The chemical problem at this site on a Streptomyces glucanase was a mixed surface. Nonpolar side chains lay among charged groups across helices, strands and loops, and a minibinder had to cover the former without stranding the latter away from water. No experiments were used, so all structures and binding effects here were computed.

Target: MPVLVAYDVPGRDCGGASQGGAPDLAAYDDWITRFARGLGGGENIVILEPDAIAQSGCLPAADRAARFASLERAARVLKAAGPRTRVYFDAGHSGWLEPDRAAALLRQAGAARAGDGIFTNVSHFHRTADETAYARAVLDALGGPPGLGAVVDTSRNGNGAPPGGAWCDPAGRALGTPPTLRTGQARIDAYLWVKLPGESDGCTAAPGTFSPEAAYALVRG

Starting binder: MRLEPFTTITITSGDDDDDDDDDKVDVVIVDTDDDDGDEYTYVLDYIKRKLYFDGELFEVRIMLIF

Structure prediction before any mutation:
């Protein structure tokens, strides 16, 4: 199963460790159109812009509204180009947003209109049971359509979140449940490894730098 | 237990000025089940590439999970 992470939104990571993205939303819309041409007729899962909705508080209200309009356009372009492609929107995680707040942001971004559901815990460490409960609460607050589901990033959640809410290359993390489309949980479409195990968050090395030692540390737990 | 094959691909805009940014790292991870002494091997193939497609430069970070 191809899992495609689109990670190029303007103002990416609010200028943090993983900063970057397209220079503006017109360039981003074009970038998404070109990305979408590569999907083909096979099944794909698209993880649309990790953090882009949950971190949107860093933007002025007009810029946030423009980002959300662009994310809705992106989902429509992706689904039109890839008819067997599922597109998931950013819900942050259980320790970040209240379910009603996440649902309000997701509705403004067009997740219910144009998407297949939500993703939670991307690049984070919250336990699968907590994220499953959070995801269902967010889907309930969205109120439909009935086909909306959730995917949970289980790449580094095997030991749960670190004490004190550390997020940047925290020690003592472990791999979670391996990727599967068969979670046995209603409305939970998949467990995925979305953050690549062994990639830095930006504190021990440059963001996205792969280390075999970091990957082995996740195995050892 | 047999794991399903997954490929996670992180896709960003590429930069023309960095031609030596390609990378490939293979990681073999051995995990042991304490109950029966069974070993599960995860092969994580990490690949970083620049890809030209439809007149656009993409940077891709790929992990194959076996």
């Amino acid at each position: 199963m191809p899992v495609l992470v689109a990670y190029d939104v303007p103002g990416r990571d609010c200028g943090g460790a993983s900063q970057g993205g397209a220079p503006d939303l017109a360039a981003y819309d074009d970038w998404i159109t070109r990305f979408a041409r590569g999907l083909g007729g096979g099944e794909n899962i698209v993880i649309l812009e990790p953090d882009a909705i949950a971190q949107s508080g860093c933007l002025p209200a007009a810029d946030r509204a423009a980002r959300f309009a662009s994310l809705e356009r992106a989902a429509r372009v992706l689904k039109a180009a890839g008819p067997r492609t599922r597109v998931y929107f950013d819900a942050g995680h259980s320790g970040w947003l209240e379910p009603d707040r996440a649902a309000a942001l997701l509705r403004q971004a067009g997740a219910a209109r144009a998407g297949d559901g939500i993703f939670t815990n991307v690049s984070h460490f919250h336990r699968t049971a907590d994220e499953t409960a959070y995801a269902r609460a967010v889907l309930d607050a969205l109120g439909g359509p009935p086909g909306l589901g959730a995917v949970v990033d289980t790449s580094r959640n095997g030991n749960g979140a670190p004490p004190g809410g550390a997020w940047c290359d925290p020690a003592g993390r472990a791999l979670g449940t391996p990727p599967t489309l068969r979670t046995g949980q209603a409305r939970i479409d998949a467990y995925l490894w979305v953050k690549l195990p062994g990639e830095s968050d930006g504190c021990t090395a440059a963001p996205g730098t792969f280390s075999p030692e970091a990957a082995y540390a996740l195995v050892r737990g | 237990m047999r794991l399903e094959p997954f490929t996670t691909i992180t896709i960003t805009s590429g930069d023309d000025d960095d031609d030596d940014d390609d990378d490939k790292v293979d990681v073999v991870i051995v995990d042991t089940d304490d109950d029966d002494g069974d070993e599960y091997t995860y092969v994580l193939d990490y690949i970083k590439r620049k890809l030209y497609f439809d007149g656009e430069l993409f940077e891709v970070r790929i992990m194959l999970i076996f």

The first trial put isoleucine in place of binder Thr10 and valine in place of Ile29. Neither old residue had reliable contacts, because the starting design could not be placed with confidence. The takeaway was that predicted binding improved, and this became the current lead. Ile10 lay against the target's Val5 and Leu196, and Val29 against its Val219. Trading threonine's hydroxyl for hydrocarbon plausibly suited that nonpolar patch.

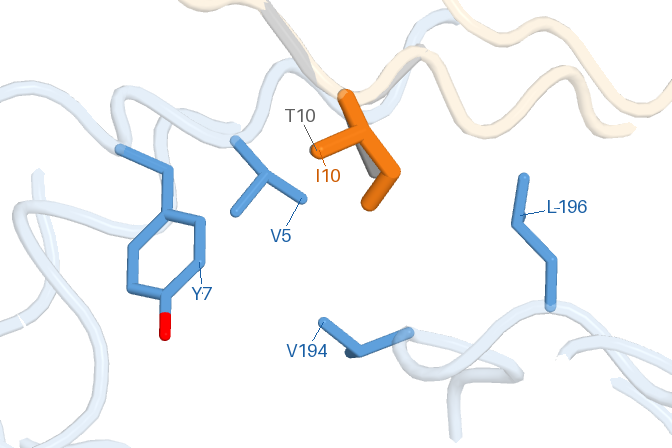
Isoleucine in place of Thr10 near target Val5 and Leu196, with the old side chain gray, the new one orange and target residues blue. Throughout, dashed lines are the polar contacts of just the one model drawn; the text counts only contacts that most of the models share.

Trial 2 tried tyrosine in place of both Phe6 and Phe53, and isoleucine in place of Gly55. Phe6 had nestled among the target's Met1, Pro179, Thr180, Leu181 and Leu192, Phe53 had rested on its Arg37 and Gly38, and Gly55 had grazed its Arg34. Introducing these changes sharply lowered predicted affinity, leaving no dependable pose. A buried hydroxyl at position 6 or a branched residue in the loop could have been responsible.

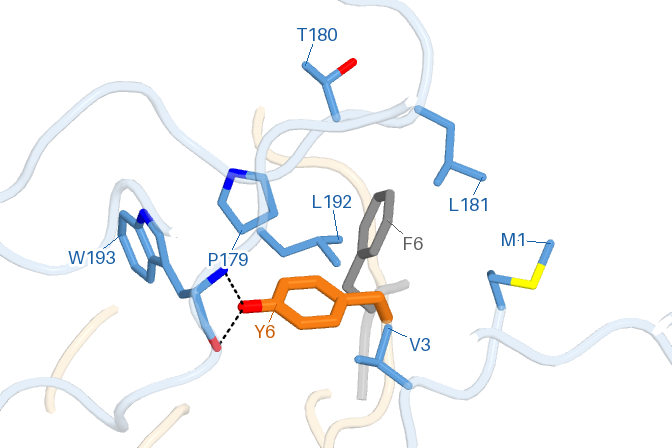
Tyrosine in place of Phe6, with target Met1, Pro179, Leu181 and Leu192.

Trial 3 used methionine in place of Thr7 and leucine in place of both Glu56 and Met63. Thr7 had paired with the backbone of target Met1 and Val3. Glu56 had touched target Trp31 and Arg34, close to Asp30, while Met63 had covered target Leu196, Pro197 and Phe210. The computed ranking placed the variant above the current lead, which it replaced. Met7 kept the pairing and reached target Pro2, while Leu63 gave up Phe210. Leu56 preserved the packing without a negative charge beside Asp30, probably a useful relief.

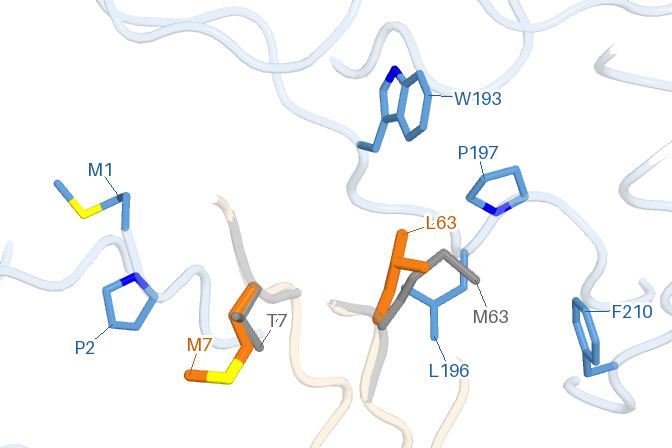
Methionine in place of Thr7 and leucine in place of Met63, with target Pro2, Leu196, Pro197 and Phe210.

Trial 4 revisited those positions, with leucine in place of Met7 and alanine in place of both Leu56 and Leu63. These had contacted the target's first strand, its Trp31 and Arg34, and its Leu196 and Pro197, respectively. Carrying the changes, the binder was expected to attach far less firmly. Its placement became uncertain, perhaps because the alanines were too short to cover either patch.

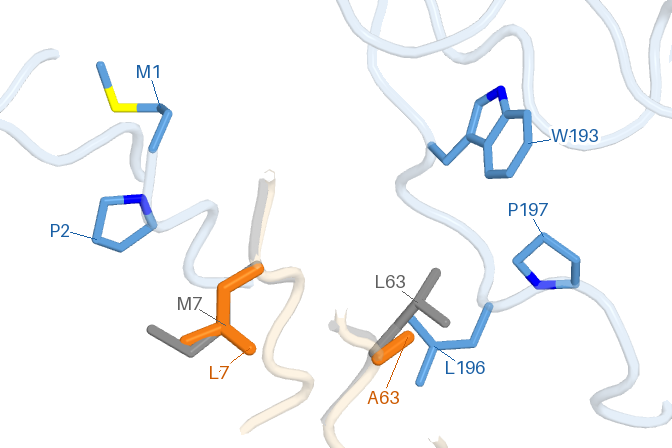
Leucine in place of Met7 and alanine in place of Leu63, with target Pro2, Leu196 and Pro197.

Trial 5 brought phenylalanine in place of Leu3, threonine in place of Val27 and glycine in place of Phe58. Leu3 had touched target Pro178, Val27 had skimmed Tyr216, and Phe58 had lain across Trp31, Arg34 and Phe35. Here predicted binding deteriorated badly, and no convincing complex emerged. Glycine was the likeliest culprit, since it removed an aromatic contact and tends to loosen strands.

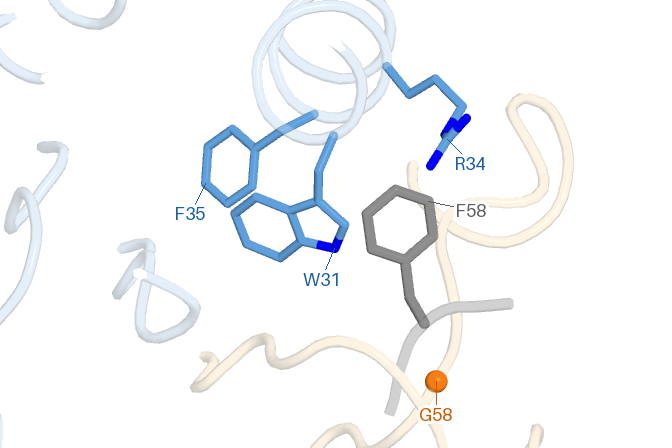
Glycine in place of Phe58, with target Trp31, Arg34 and Phe35.

Trial 6 set leucine in place of both Ser13 and Phe53, and arginine in place of Leu63. Ser13 had hydrogen-bonded to target Asp8 and Trp31, Phe53 had covered Arg37 and Gly38, and Leu63 had met Leu196 and Pro197. These changes greatly reduced modelled affinity and left the pose unresolved. Losing serine's hydroxyl and putting charge on a nonpolar patch were both plausible costs.

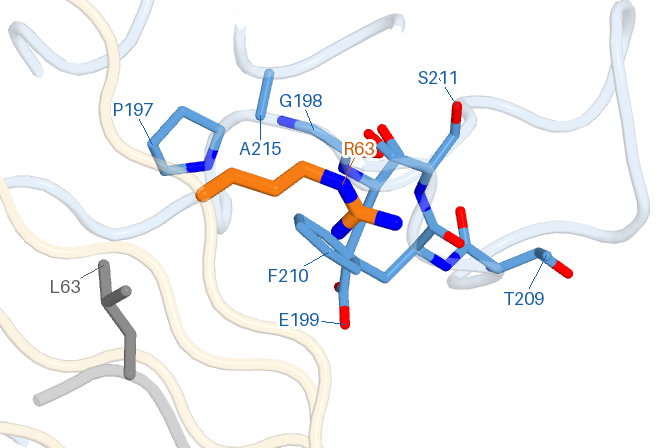
Arginine in place of Leu63, overlaid on the lead's pose near target Pro197, Glu199 and Phe210.

Trial 7 combined proline in place of Leu3, valine in place of Asp23 and leucine in place of Tyr42. Leu3 and Tyr42 had both touched target Pro178, while Asp23 had no lasting partner. The prediction put this design ahead, making it the current lead. Pro3 and Val23 made no consistent contact, and Leu42 only brushed target Leu175, Trp193 and Val219. The binder's second strand shifted, bringing Val25 and Val27 onto target Phe210 while other contacts lapsed. These contacts did not clearly explain the gain.

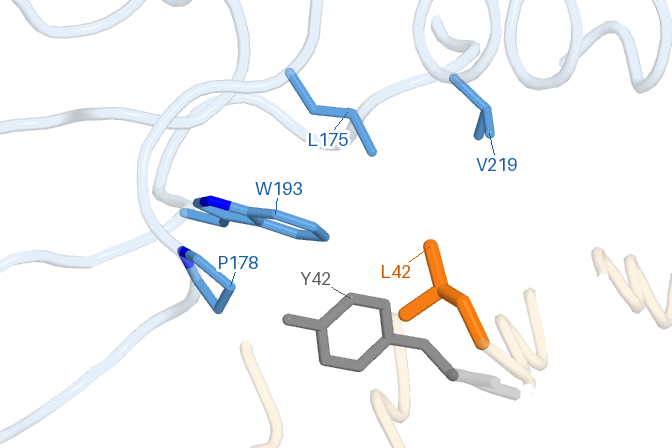
Leucine in place of Tyr42, with target Leu175, Pro178, Trp193 and Val219.

Trial 8 put tryptophan in place of Asp54, aspartate in place of Phe58 and methionine in place of Ile65. Asp54 had formed a salt bridge with target Arg37 and a backbone hydrogen bond with Arg34. Phe58 had lain on target Trp31 and Phe35, and Ile65 on Trp193. The variant was predicted to hold much less firmly and could not be placed reliably. Breaking an ion pair while setting a carboxylate against aromatic rings probably contributed.

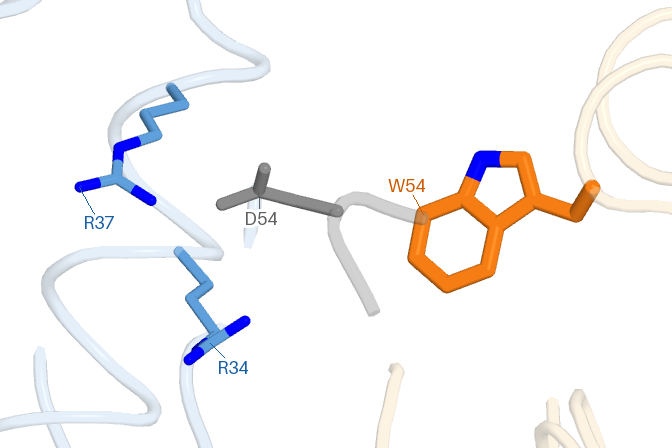
Tryptophan in place of Asp54, overlaid on the lead's pose beside target Arg34 and Arg37.

Trial 9 tried glutamine in place of Phe6, proline in place of Ser13 and asparagine in place of Ile65. The old residues had occupied the target's Leu192 pocket, bonded to its Asp8 and Trp31, and touched its Trp193, respectively. The upshot was a steep decline in predicted binding. Gln6 hydrogen-bonded to the backbone of target Trp193 but lost Met1, Thr180 and Leu181. Pro13 merely touched Asp8, and Asn65 stayed on Trp193. The new polar contacts apparently could not repay the lost packing and serine bonds.

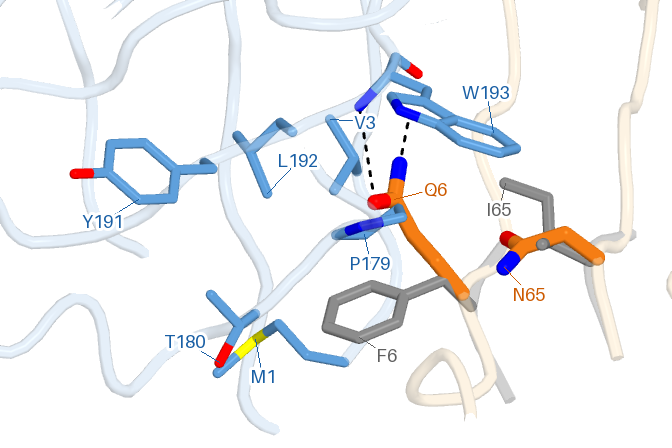
Glutamine in place of Phe6 and asparagine in place of Ile65, with target Pro179, Leu192 and Trp193.

Trial 10 used glutamine in place of Phe6, arginine in place of Phe53 and alanine in place of Phe58. These rings had contacted the target around Leu192, Arg37 and Trp31, respectively. Introducing the changes cut predicted affinity severely, and no trustworthy pose remained. Much nonpolar surface was gone, and Arg53 may also have repelled target Arg37.

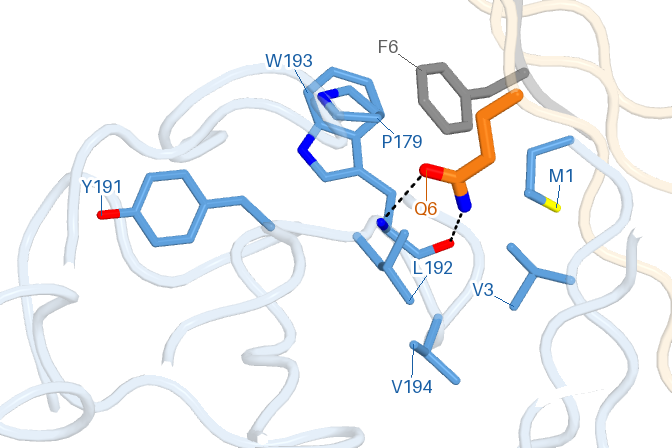
Glutamine in place of Phe6, with target Met1, Val3, Pro179 and Leu192.

Trial 11 brought glycine in place of Thr8, threonine in place of Ile11 and glutamate in place of Gly55. Thr8 had touched target Val3, Val194 and Leu196 and bonded to the Trp193 backbone. Ile11 had paired with the backbone of target Val5 and Tyr7 while contacting Leu4, Trp31 and Phe35, and Gly55 had grazed Arg34. The calculation ranked this far below the current lead, without a settled pose. A floppier, less hydrophobic first strand was a reasonable explanation.

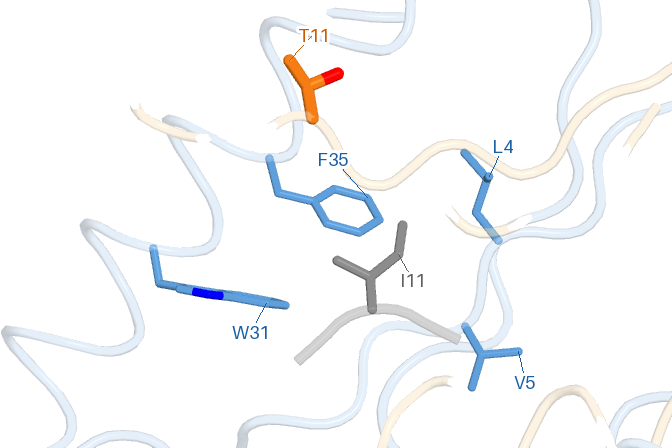
Threonine in place of Ile11, overlaid on the lead's pose with target Leu4, Trp31 and Phe35.

Trial 12 set arginine in place of Leu56, which had covered target Trp31 and Arg34, and valine in place of Ile62, which had skimmed target Leu196. Carrying both, the binder was expected to attach less firmly. Val62 still skimmed Leu196. Arg56 formed a salt bridge with target Asp30 but left Trp31 and sat near the like-charged Arg34. With glutamate's earlier showing, this suggested that either charge met an unfriendly neighbour here.

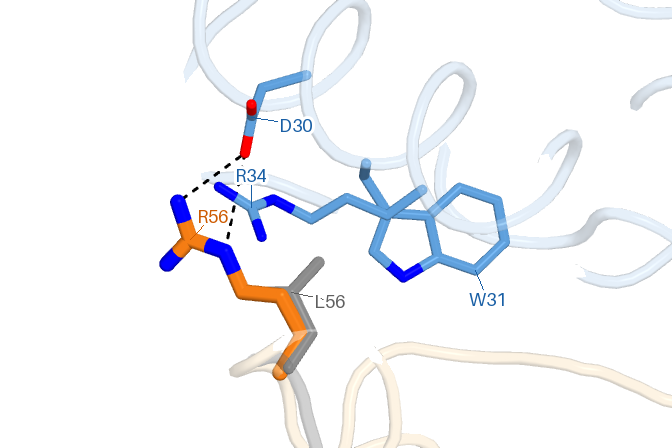
Arginine in place of Leu56, with target Asp30, Trp31 and Arg34.

Trial 13 combined leucine in place of Val27, glycine in place of Tyr46 and histidine in place of Phe53. Val27 had contacted target Phe210, Pro212, Ala215 and Tyr216. Tyr46 had touched target Leu196 and Phe210 and hydrogen-bonded to Glu199, while Phe53 had covered Arg37 and Gly38. Predicted binding deteriorated markedly. Leu27 lost its hold, Gly46 hardly reached Phe210, and His53 swapped packing for hydrogen bonds to the target backbone at Arg34 and Gly38. The lost packing probably outweighed those bonds.

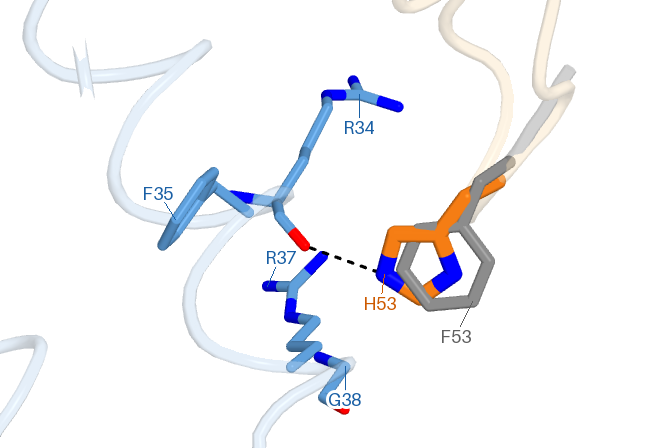
Histidine in place of Phe53, with target Arg34, Phe35, Arg37 and Gly38.

Trial 14 put alanine in place of Val30 and valine in place of Asp33, neither of which had a steady target partner. Introducing the pair raised predicted affinity, and it became the current lead. Ala30 tucked against target Tyr216 and Val219, while Val33 stayed clear. Binder Asp26 and Val28 took over target Phe210 from Val25 and Val27. The smaller side chain may have let the second strand reseat, though the two changes were not separated.

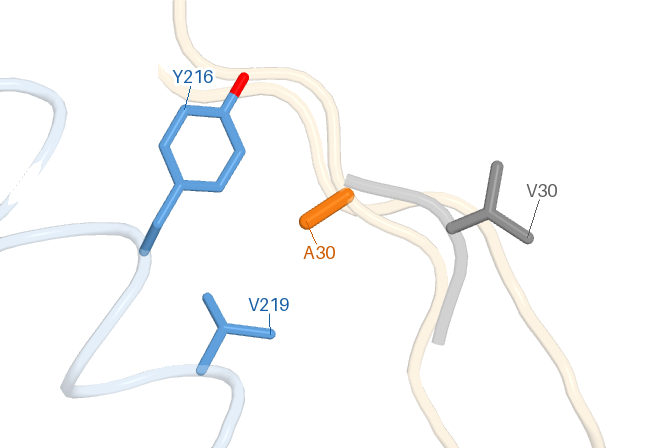
Alanine in place of Val30, with target Tyr216 and Val219.

Trial 15 tried arginine in place of Ile9 and alanine in place of both Val28 and Arg61. Ile9 had paired with the backbone of target Val3 and Val5 and touched Leu4. Val28 had contacted target Phe210, Pro212, Ala215 and Tyr216, and Arg61 had formed a salt bridge with Glu199. The prediction fell far below the current lead, with no credible pose. Charge beside Leu4, reduced packing and the missing ion pair could each have contributed.

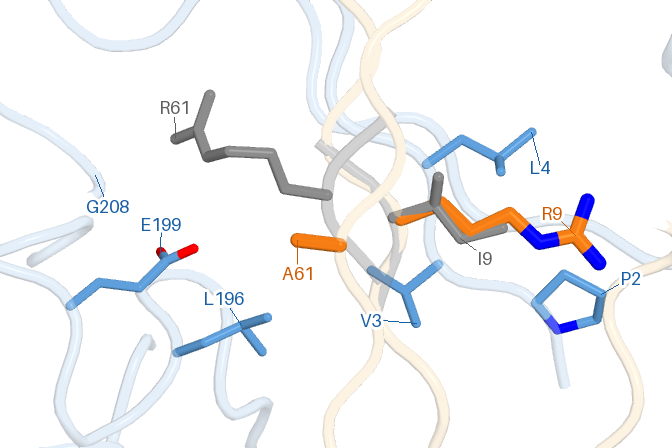
Arginine in place of Ile9 and alanine in place of Arg61, with target Leu4 and Glu199.

Trial 16 used leucine in place of Asp26 and isoleucine in place of Val28. Both old residues had touched target Phe210 and Pro212, with Val28 also reaching Ala215 and Tyr216. This binder was predicted to grip less firmly. Neither new residue kept a stable contact, binder Val25 and Val27 returned to Phe210, and Ala30 lost its partners. The added bulk seemed to undo the strand's new seating.

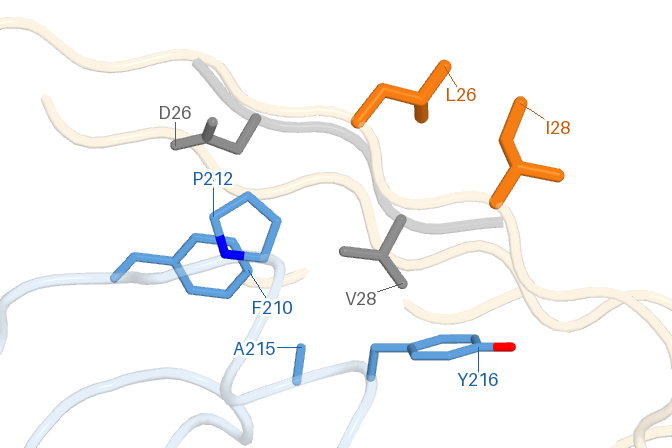
Isoleucine in place of Val28 and leucine in place of Asp26, with target Phe210, Pro212, Ala215 and Tyr216.

Trial 17 brought methionine in place of Leu56, which had lain on target Trp31 and Arg34, and leucine in place of Ile65, which had lain on target Pro179 and Trp193. Predicted binding held about steady, and the current lead was kept. Both replacements retained those partners, suggesting that these positions tolerated nonpolar side chains of similar size.

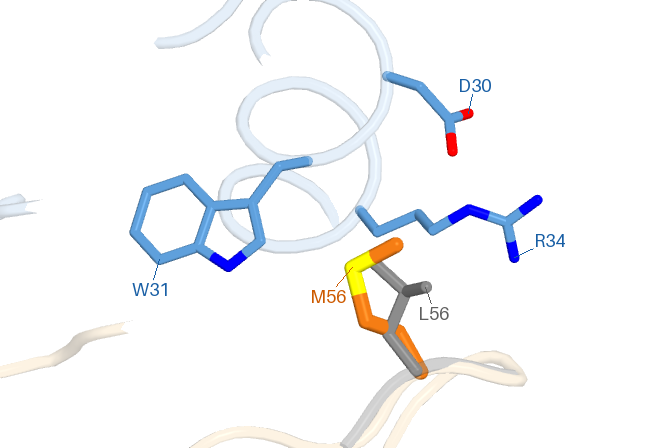
Methionine in place of Leu56, with target Asp30, Trp31 and Arg34.

Trial 18 set aspartate in place of Glu4, alanine in place of Ile11 and phenylalanine in place of Leu63. Glu4 had formed a salt bridge with target Arg182. Ile11 had contacted target Leu4, Trp31 and Phe35, and Leu63 had covered Leu196 and Pro197. The changes lowered modelled affinity substantially. Asp4 kept the bridge and Phe63 added target Trp193, while Ala11 retained its backbone pairing but lost Leu4. An underfilled space at position 11 was plausible, as was crowding at 63.

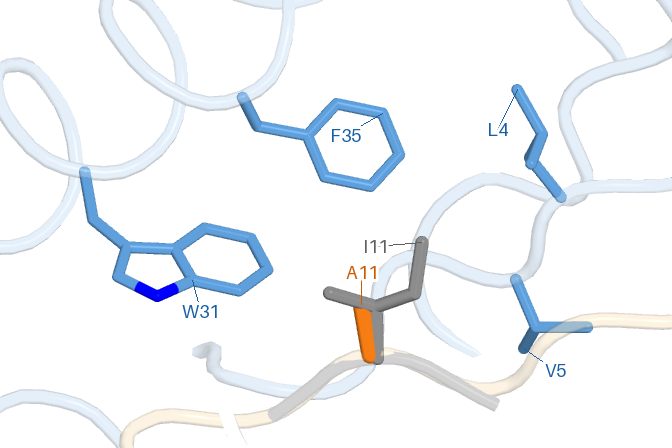
Alanine in place of Ile11, with target Leu4, Val5, Trp31 and Phe35.

The best design came from trial 14 and carried the changes of trials 1, 3, 7 and 14. Its predicted binding far exceeded that of the start, with a confidently modelled interface.

Final binder: MRPEPFMTIIITSGDDDDDDDDVKVDVVVADTVDDDGDEYTLVLDYIKRKLYFDGLLFEVRILLIF

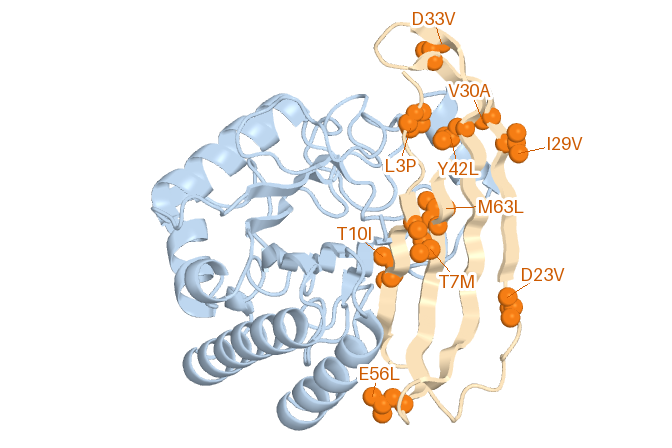
The final complex, with the target pale blue, the binder pale orange and side chains that differ from the start as orange spheres.

Because every trial combined changes, individual preferences remained inferences. The predictions favored a binder strand paired with the target's backbone from Val3 to Tyr7, carrying nonpolar side chains at 7, 9, 10 and 11, threonine at 8 and serine at 13. They favored phenylalanine at binder position 6 for the target's Leu192 pocket, and at 53 and 58 for its Trp31 helix. Medium-sized nonpolar residues suited binder positions 56, 63 and 65, while compact Val28 and Ala30 suited the target's Tyr216 helix. Around this core, the favored design matched binder Glu4 with target Arg182, Asp54 with Arg37, and Tyr46 and Arg61 with Glu199. The predictions argued against charge at binder positions 56 and 63, glycine in contacting strands, extra bulk at 26 and 28, and giving up nonpolar packing to gain a hydrogen bond or salt bridge.